The target was the polymerase nucleotidyl transferase domain-containing protein of Methanosarcinales archaeon ANME-2c ERB4, possibly a single domain of it: MENTGQGNMNDENILKRIVDRIRDKLGEDVLSIVLFGSMTRGDFTDSSDIDVLVIARNLPDDWRDRDKILLELAEIGSDHRRPVHITLTDEYAMNASIDQGAPLVFGLHDANRVIFGRDGFFEKLMGQLEDNMKRWGVKKIGNGEWFAPGLAVIDV

The starting design was a 67-residue minibinder: MRRPRRLRIPIVRVKAEGREYEFQLLYLGEGERLSEENLEEIRRRHFKVMSRVYGAKSLEDVEVEER

Here is the predicted structure of the unmutated complex.
């Protein structure tokens, strides 16, 4: 008799605890919590890193104060035997990354799973990114590798 | 027509004992990087977590780099 559902349940329990811990720290300021990286691409193992993007509002402008929040979130890794990598960002930095074509956002577009979200917030951002990617002619040329010919053009 | 400006959104990696985490600071202006003093401050601040949670034994075991 096969007990294959237990591994799937354990993964979802881990994700729920991650969401709960982040929301306990940031409350109503959390706009999205997004799983990305190898865990979402279908080529991961049980020992694969859990890559989590936290998009929040009202984060401090001072990097020391923002880092203090990140230090509190970093303890989430202690609850699990798998590495948990947390990127803490806000809407301003996400919009800037989308406008500039930062490599992180191409990977997010390629494979992501929203594990907490407000009214389609993250999906709206990915729609804006997709518009830019069409304009830039972005093509995936390998795992984690992107060709973006339109990004090299600068109006002067 | 908009003129894109290059912005840096640095990612800082903190590593010890084969375990690591990364975080993203507020964006920096084009060409700016964290100073060595900032990186040392980050190393000291994160040592408590790296020691308690990830097993780092001394501050010298904690590596910090800007990506």

The site combined a helical stretch of the target, where W63, L70 and L71 lay among the charged R64, R66, D67 and E75, with a nearby strand around T87 and the helix beyond it. The binder's helix ran from target W63 to the loop at S78, while its third strand touched target R66, L70, T87 and Y92. All structures and binding effects described here were predicted by computation, and none was measured. Each step modified the current lead, meaning the best design up to that point.

## Step 1: positions 9 and 54

Changing I to P at position 9, in a loop, and Y to L at position 54, in the helix, lowered predicted affinity. Y54 had hydrogen-bonded to the backbone of target A74, whereas leucine, with no polar group, only rested against target S78. P9 lost a faint contact with target S97. The missing hydrogen bond was a plausible cause, though proline could have contributed. The starting design remained the current lead.

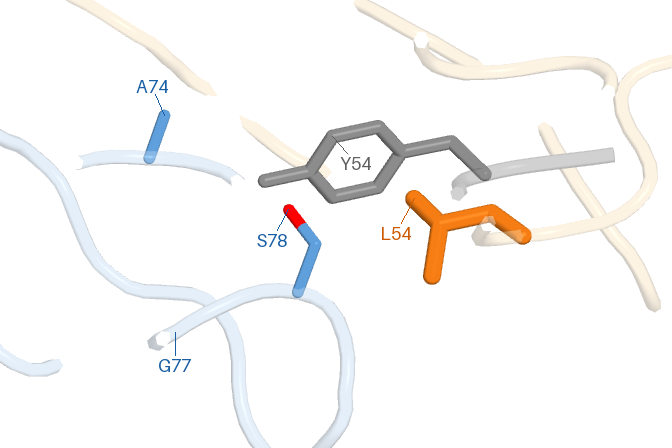
Y to L at position 54 near target A74, G77 and S78, with the old side chain gray, the new one orange and target residues blue. In every panel, a dashed line is a polar contact in that particular model; a bond that most other predictions lack is treated as absent in the text.

## Step 2: positions 24 and 50

With Q to I at position 24, in the third strand, and M to N at position 50, in the helix, the design scored above the current lead. Q24 had packed against target T87, while I24 just grazed T87 and L104. Neither residue at position 50 made a lasting contact. The contacts did not explain the gain, although isoleucine's preference for strands may have helped. Both substitutions were kept.

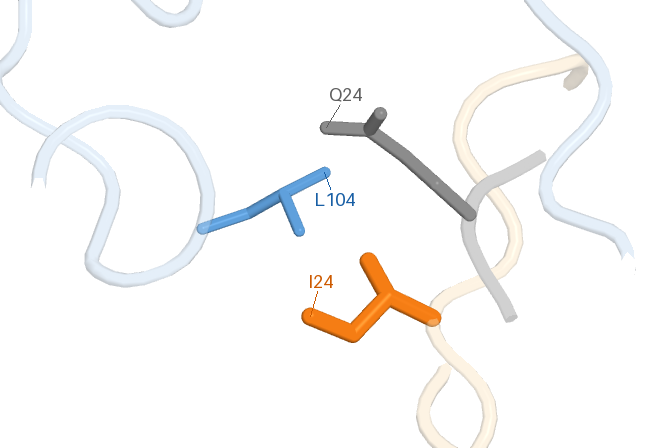
Q to I at position 24 near target L104, with the old binder overlaid on the new pose.

## Step 3: positions 32 and 42

E to D at loop position 32 and I to L at helix position 42 made the modelled interaction much stronger. Position 32 had no stable target contact in either form. L42 retained the contact with target W63 and also reached D67. The pose shifted: binder E22 gained packing on target H85 and a backbone hydrogen bond with I86, and binder L7 met target A93. In exchange, binder V53 left target G77, and binder Y54 left target P83 and V84. Leucine may have reseated the helix in a way that improved strand pairing. Both substitutions were carried forward.

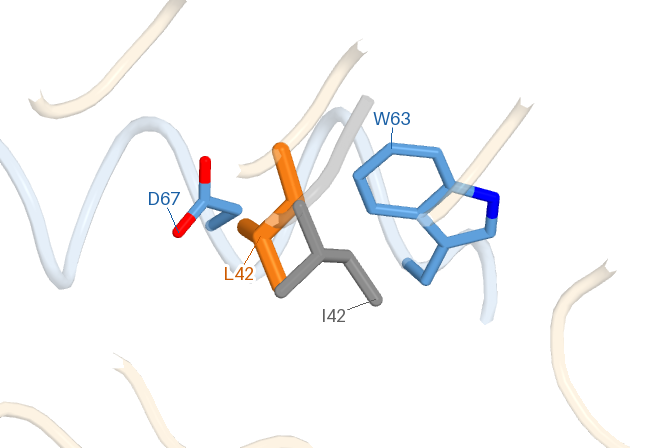
I to L at position 42 beside target W63 and D67.

## Step 4: positions 22 and 26

Two third-strand substitutions, E to K at position 22 and L to E at position 26, left the design far less likely to bind, by the model. No reliable pose emerged. E22 and L26 had paired through their backbones with target I86 and L88, and had packed against H85 and T89. A partly buried charge at position 26 may have disrupted that pairing. Neither change was kept.

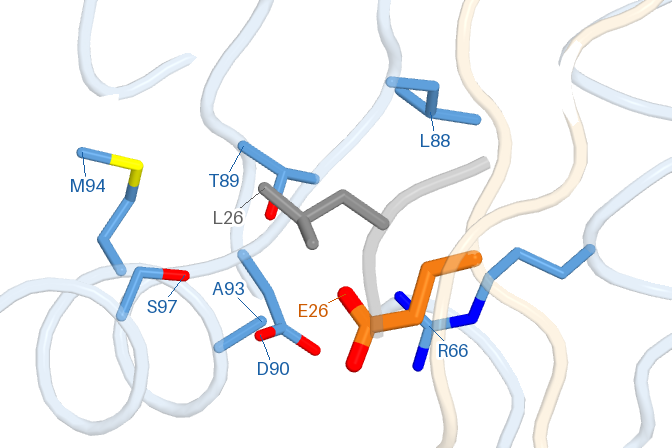
L to E at position 26, overlaid on the earlier pose, near target L88, T89 and A93.

## Step 5: positions 34 and 52

Substituting L to I at loop position 34 and R to K at helix position 52 was predicted to destabilize the complex. Both changes were conservative, yet I34 lost the packing on target W63 and K52 lost the salt bridge to target E75. Binder F23, R45 and V53 also shed contacts. Side-chain shape and reach apparently mattered as well as chemical class, and the pair was dropped.

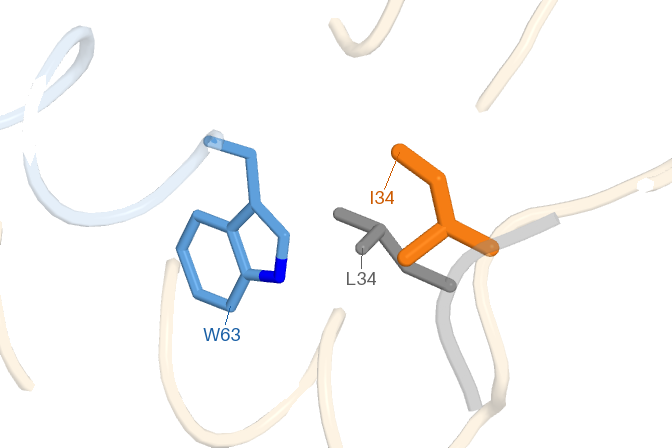
L to I at position 34 beside target W63.

## Step 6: positions 26 and 27

Predicted affinity was much lower after L to N at position 26 and Y to F at position 27. N26 preserved the strand pairing with target L88 and hydrogen-bonded to R66 and T89. F27 stayed on target R66 and added W63, but binder L28 lost target A96. These contacts hardly explained so large a drop; removing water from a polar asparagine may have been costly. The current lead stood.

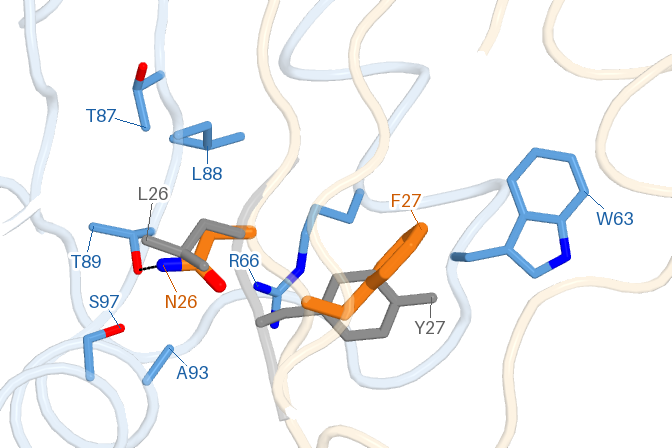
L to N at position 26 and Y to F at position 27, with target W63, R66, L88 and T89.

## Step 7: positions 26 and 45

The variant with L to V at position 26 and R to Y at helix position 45 scored below the current lead. V26 reproduced leucine's contacts. R45 had formed a salt bridge with target D67 and a hydrogen bond to the R64 backbone, whereas tyrosine only lay against target K68 and L71. The bridge from binder R52 to target E75 also disappeared. These polar losses seemed the likelier cause, and the variant was set aside.

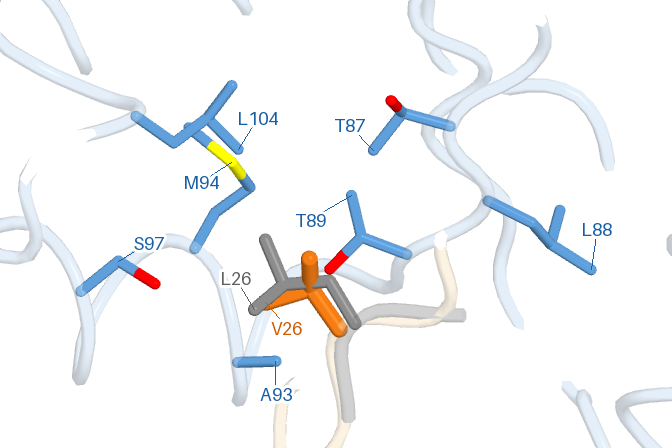
L to V at position 26 near target T87, L88 and T89.

## Step 8: positions 26 and 34

L to H at position 26, together with L to Q at position 34, made the modelled interaction much weaker. H26 kept the backbone bonds, added hydrogen bonds to target T89 and S97, and touched A93, M94 and L104. Q34, however, only brushed target W63, and binder L25 lost target L88. The added contacts apparently could not repay the replacement of two leucines with polar residues. Both leucines stayed.

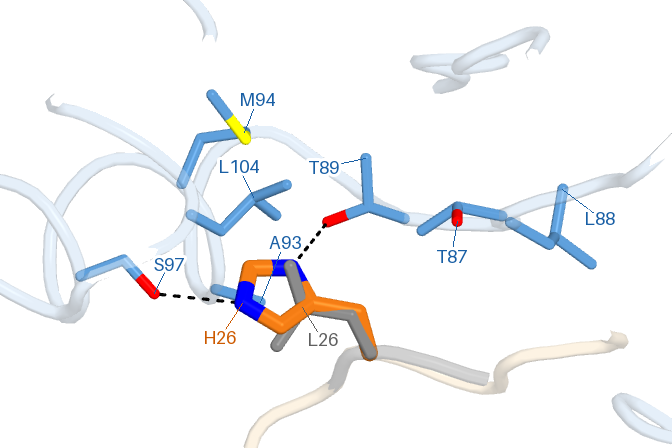
L to H at position 26 among target T89, A93, M94, S97 and L104.

## Step 9: positions 54 and 56

Predicted affinity was higher with Y to R at position 54 and A to V at loop position 56. Y54 had by now been hydrogen-bonding to the backbone of target A74, G77 and S78; R54 bonded to that of A74 and I76. Arginine suits the exposed carbonyls at a helix end, and a benefit from donating hydrogen bonds here would also fit step 1. Binder R45 lost its packing on target W63. Position 56 made no lasting contact, though an indirect effect was possible. Both substitutions entered the current lead.

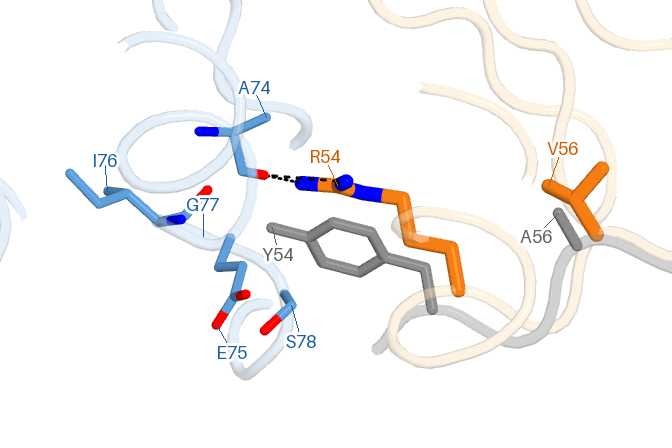
Y to R at position 54 and A to V at position 56, with target A74 through S78.

## Step 10: positions 21 and 22

In the third strand, Y to K at position 21 and E to M at position 22 were predicted to destabilize the complex greatly. K21 gave up tyrosine's packing on target P83, and M22 merely skimmed target H85 and I86, where E22 had made backbone hydrogen bonds. Binder R19 and F23 also lost target R81 and I86, respectively, suggesting that this end of the strand had loosened. The pair was discarded.

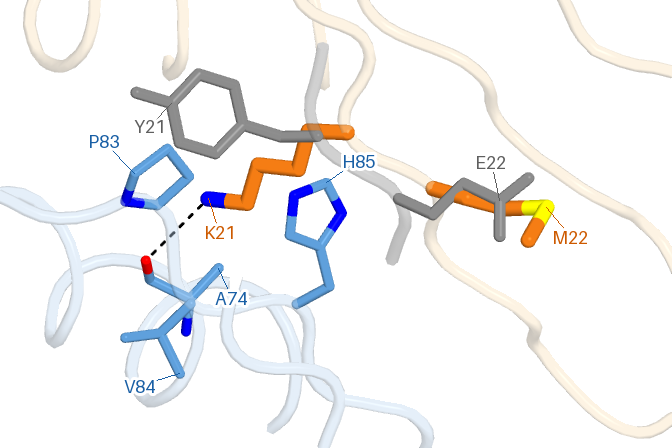
Y to K at position 21 and E to M at position 22, near target P83, V84 and H85.

## Step 11: positions 26 and 49

Combining L to V at position 26 with V to P at position 49 gave a design that scored far below the current lead. It could not be placed confidently on the target. V49 had packed against target L71 from within the binder's helix, where proline would break a backbone hydrogen bond. Since V26 had held its contacts in step 7, proline was the stronger suspect. Neither was retained.

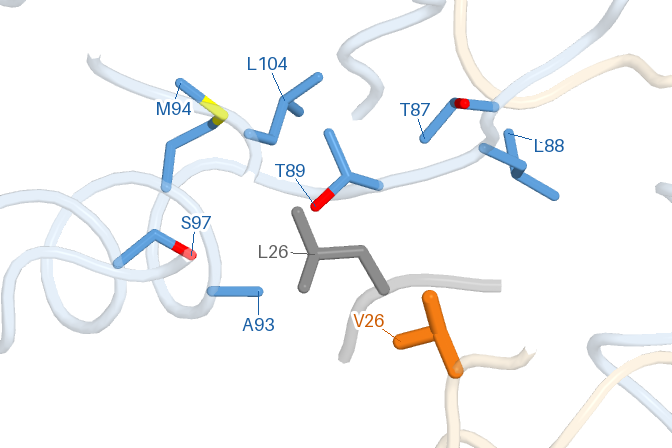
L to V at position 26, overlaid on the earlier pose, near target T87, L88 and T89.

## Step 12: positions 7 and 67

By the model, binding became far less likely with L to F at position 7, in the first strand, and R to E at position 67, the binder's last residue. The pose was uncertain. L7 had fitted against target A93 and S97, where a ring may have been too bulky. Binder R67 had made no stable contact, but reversing its charge could have mattered. The current lead was unchanged.

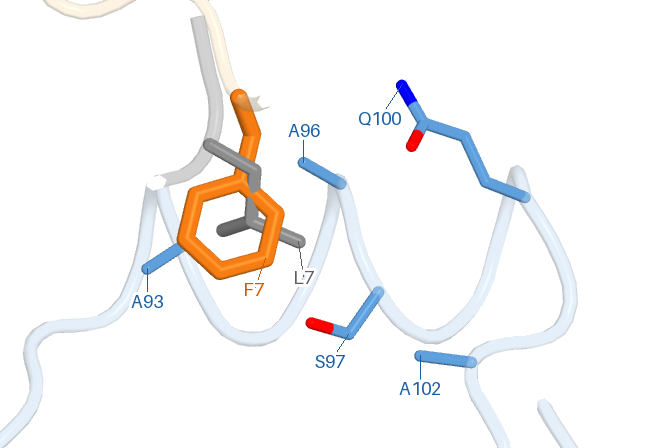
L to F at position 7 near target A93, A96 and S97.

## Step 13: positions 7 and 67

L to I at position 7 and R to H at position 67 lowered predicted affinity sharply. I7 touched target A96 in place of A93 and S97, while binder R19, E22 and F23 lost contacts along the target's strand and the loop before it. With step 12, this suggested a preference for leucine's shape, although both steps also removed binder R67. The variant was dropped.

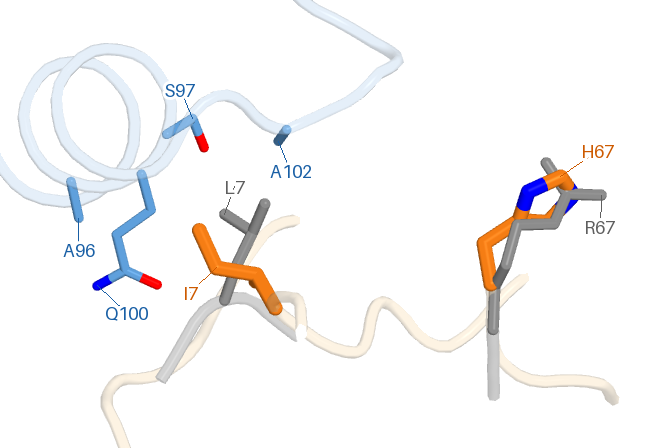
L to I at position 7 and R to H at position 67, with target A96, S97 and Q100 and the old binder overlaid on the new pose.

## Step 14: positions 41 and 42

The modelled interaction got much weaker after E to S at position 41 and L to V at position 42. Serine lost glutamate's salt bridge with target R64 and its packing on W63 and R64. V42 still touched target W63 but no longer D67, and binder R45 lost contacts with target R64 and D67. The shorter side chains probably could not span the gap between the helices, and neither was kept.

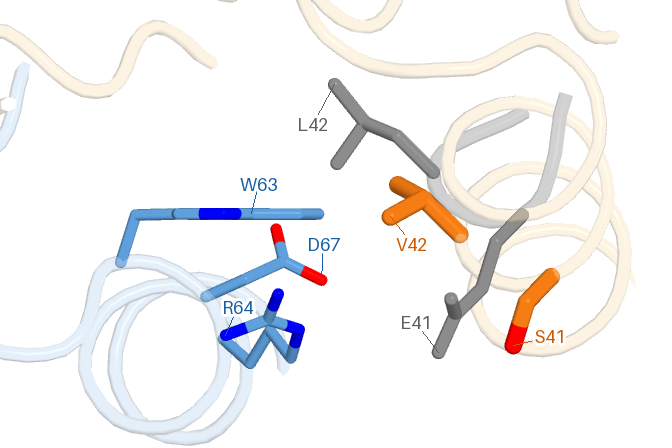
E to S at position 41 and L to V at position 42, facing target W63, R64 and D67.

## Step 15: positions 24 and 45

A design carrying I to F at position 24 and R to Y at position 45 scored far below the current lead. No dependable pose was found. I24 had paired with the backbone of target I86 and L88 and packed on T87, while R45 had bridged to target D67. A bulky ring in the paired strand may have compounded the polar losses seen with Y45 in step 7. Both substitutions were rejected.

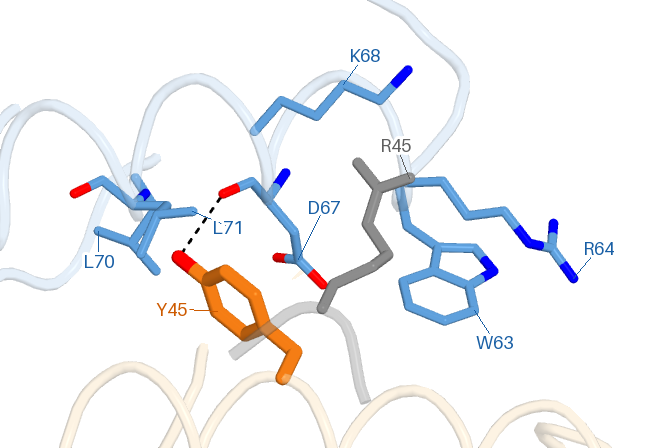
R to Y at position 45 near target R64, D67, K68 and L71.

## Step 16: positions 23 and 67

F to W at strand position 23, with R to E at position 67, was predicted to destabilize the complex severely. The variant lacked a trustworthy pose. F23 had sat against target L70, A74 and I86, a nonpolar patch perhaps too tight for tryptophan. Binder E67 had also appeared in step 12, however, so the cause remained unresolved. The current lead stood.

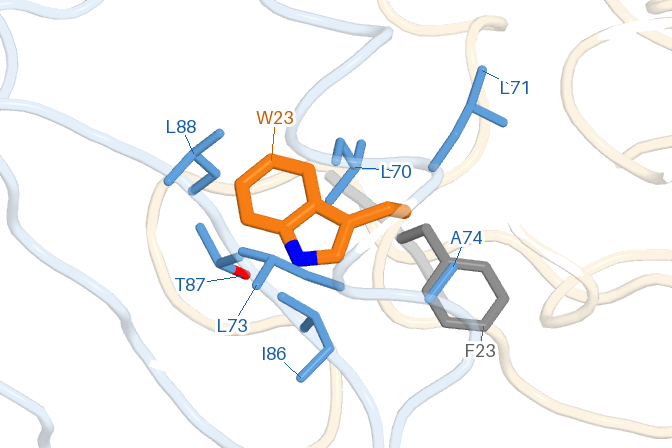
F to W at position 23, overlaid on the earlier pose, among target L70, A74 and I86.

## Step 17: positions 42 and 49

Predicted affinity was about the same after L to M at position 42 and V to I at position 49. M42 reached target W63 and D67 as leucine had, and I49 stayed on target L71, although binder V53 lost target E75. Both helix positions seemed to accept another nonpolar residue with sufficient reach. The pair was not adopted.

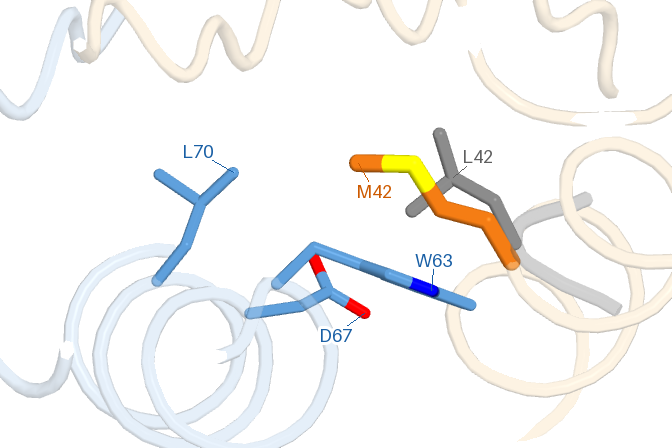
L to M at position 42 beside target W63, D67 and L70.

## Step 18: positions 28 and 42

With L to E at strand position 28 and L to Q at position 42, the design was far less likely to bind, by the model. Its placement was unreliable. L28 had covered target Y92 and A96, and L42 had met target W63 and D67. Polar replacements probably suited these aromatic neighbours poorly, though their effects could not be separated. The leucines were retained.

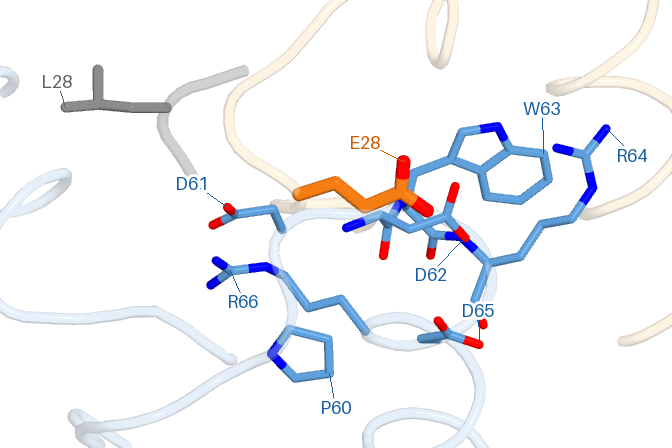
L to E at position 28, overlaid on the earlier pose, with target P60 through R66.

## Step 19: positions 22 and 38

E to I at position 22 and N to E at helix position 38 left the modelled interaction essentially unchanged. I22 preserved the contacts with target H85 and I86, suggesting that backbone pairing mattered more than charge there. E38 formed a salt bridge with target R64, replacing asparagine's hydrogen bond, and hydrogen-bonded to W63. Binder L7 gained target A96, while binder F23 and L42 lost target I86 and D67, respectively. Neither substitution was carried forward.

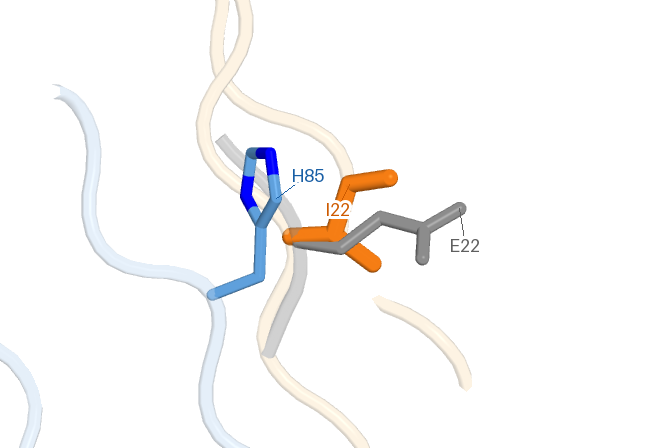
E to I at position 22 beside target H85.

## The final design

The best design overall was the one from step 9: MRRPRRLRIPIVRVKAEGREYEFILLYLGEGDRLSEENLEELRRRHFKVNSRVRGVKSLEDVEVEER

It scored far above the start and carried I24, D32, L42, N50, R54 and V56. Its interface was predicted with confidence.

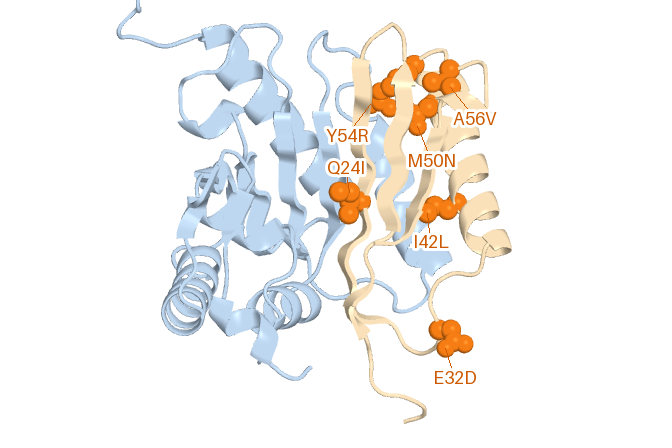
The final complex, with the target pale blue, the binder pale orange and side chains that differ from the start as orange spheres.

## What the target wants

The predictions favored a binder strand paired with target I86 and L88 through the backbone of positions 22, 24 and 26. Position 22 accepted glutamate or isoleucine. The preferred side chains around it were aromatic or nonpolar: Y21 on target P83, F23 and L25 around target L70, I24 on target T87, L26 on target T89, and L7 and L28 against the target helix spanning Y92 to S97.

Along the binder's helix and the preceding loop, they favored L34 and leucine or methionine at position 42 against target W63, and valine or isoleucine at position 49 against target L71. Long charged side chains, E41, R45 and R52, matched target R64, D67 and E75, while R54 donated hydrogen bonds to the target backbone.

Because substitutions came in pairs, each preference was an inference. The predictions argued against polar replacements for interface leucines, larger rings at positions 7, 23 and 24, proline within the helix, and changes that gave up salt bridges or strand pairing.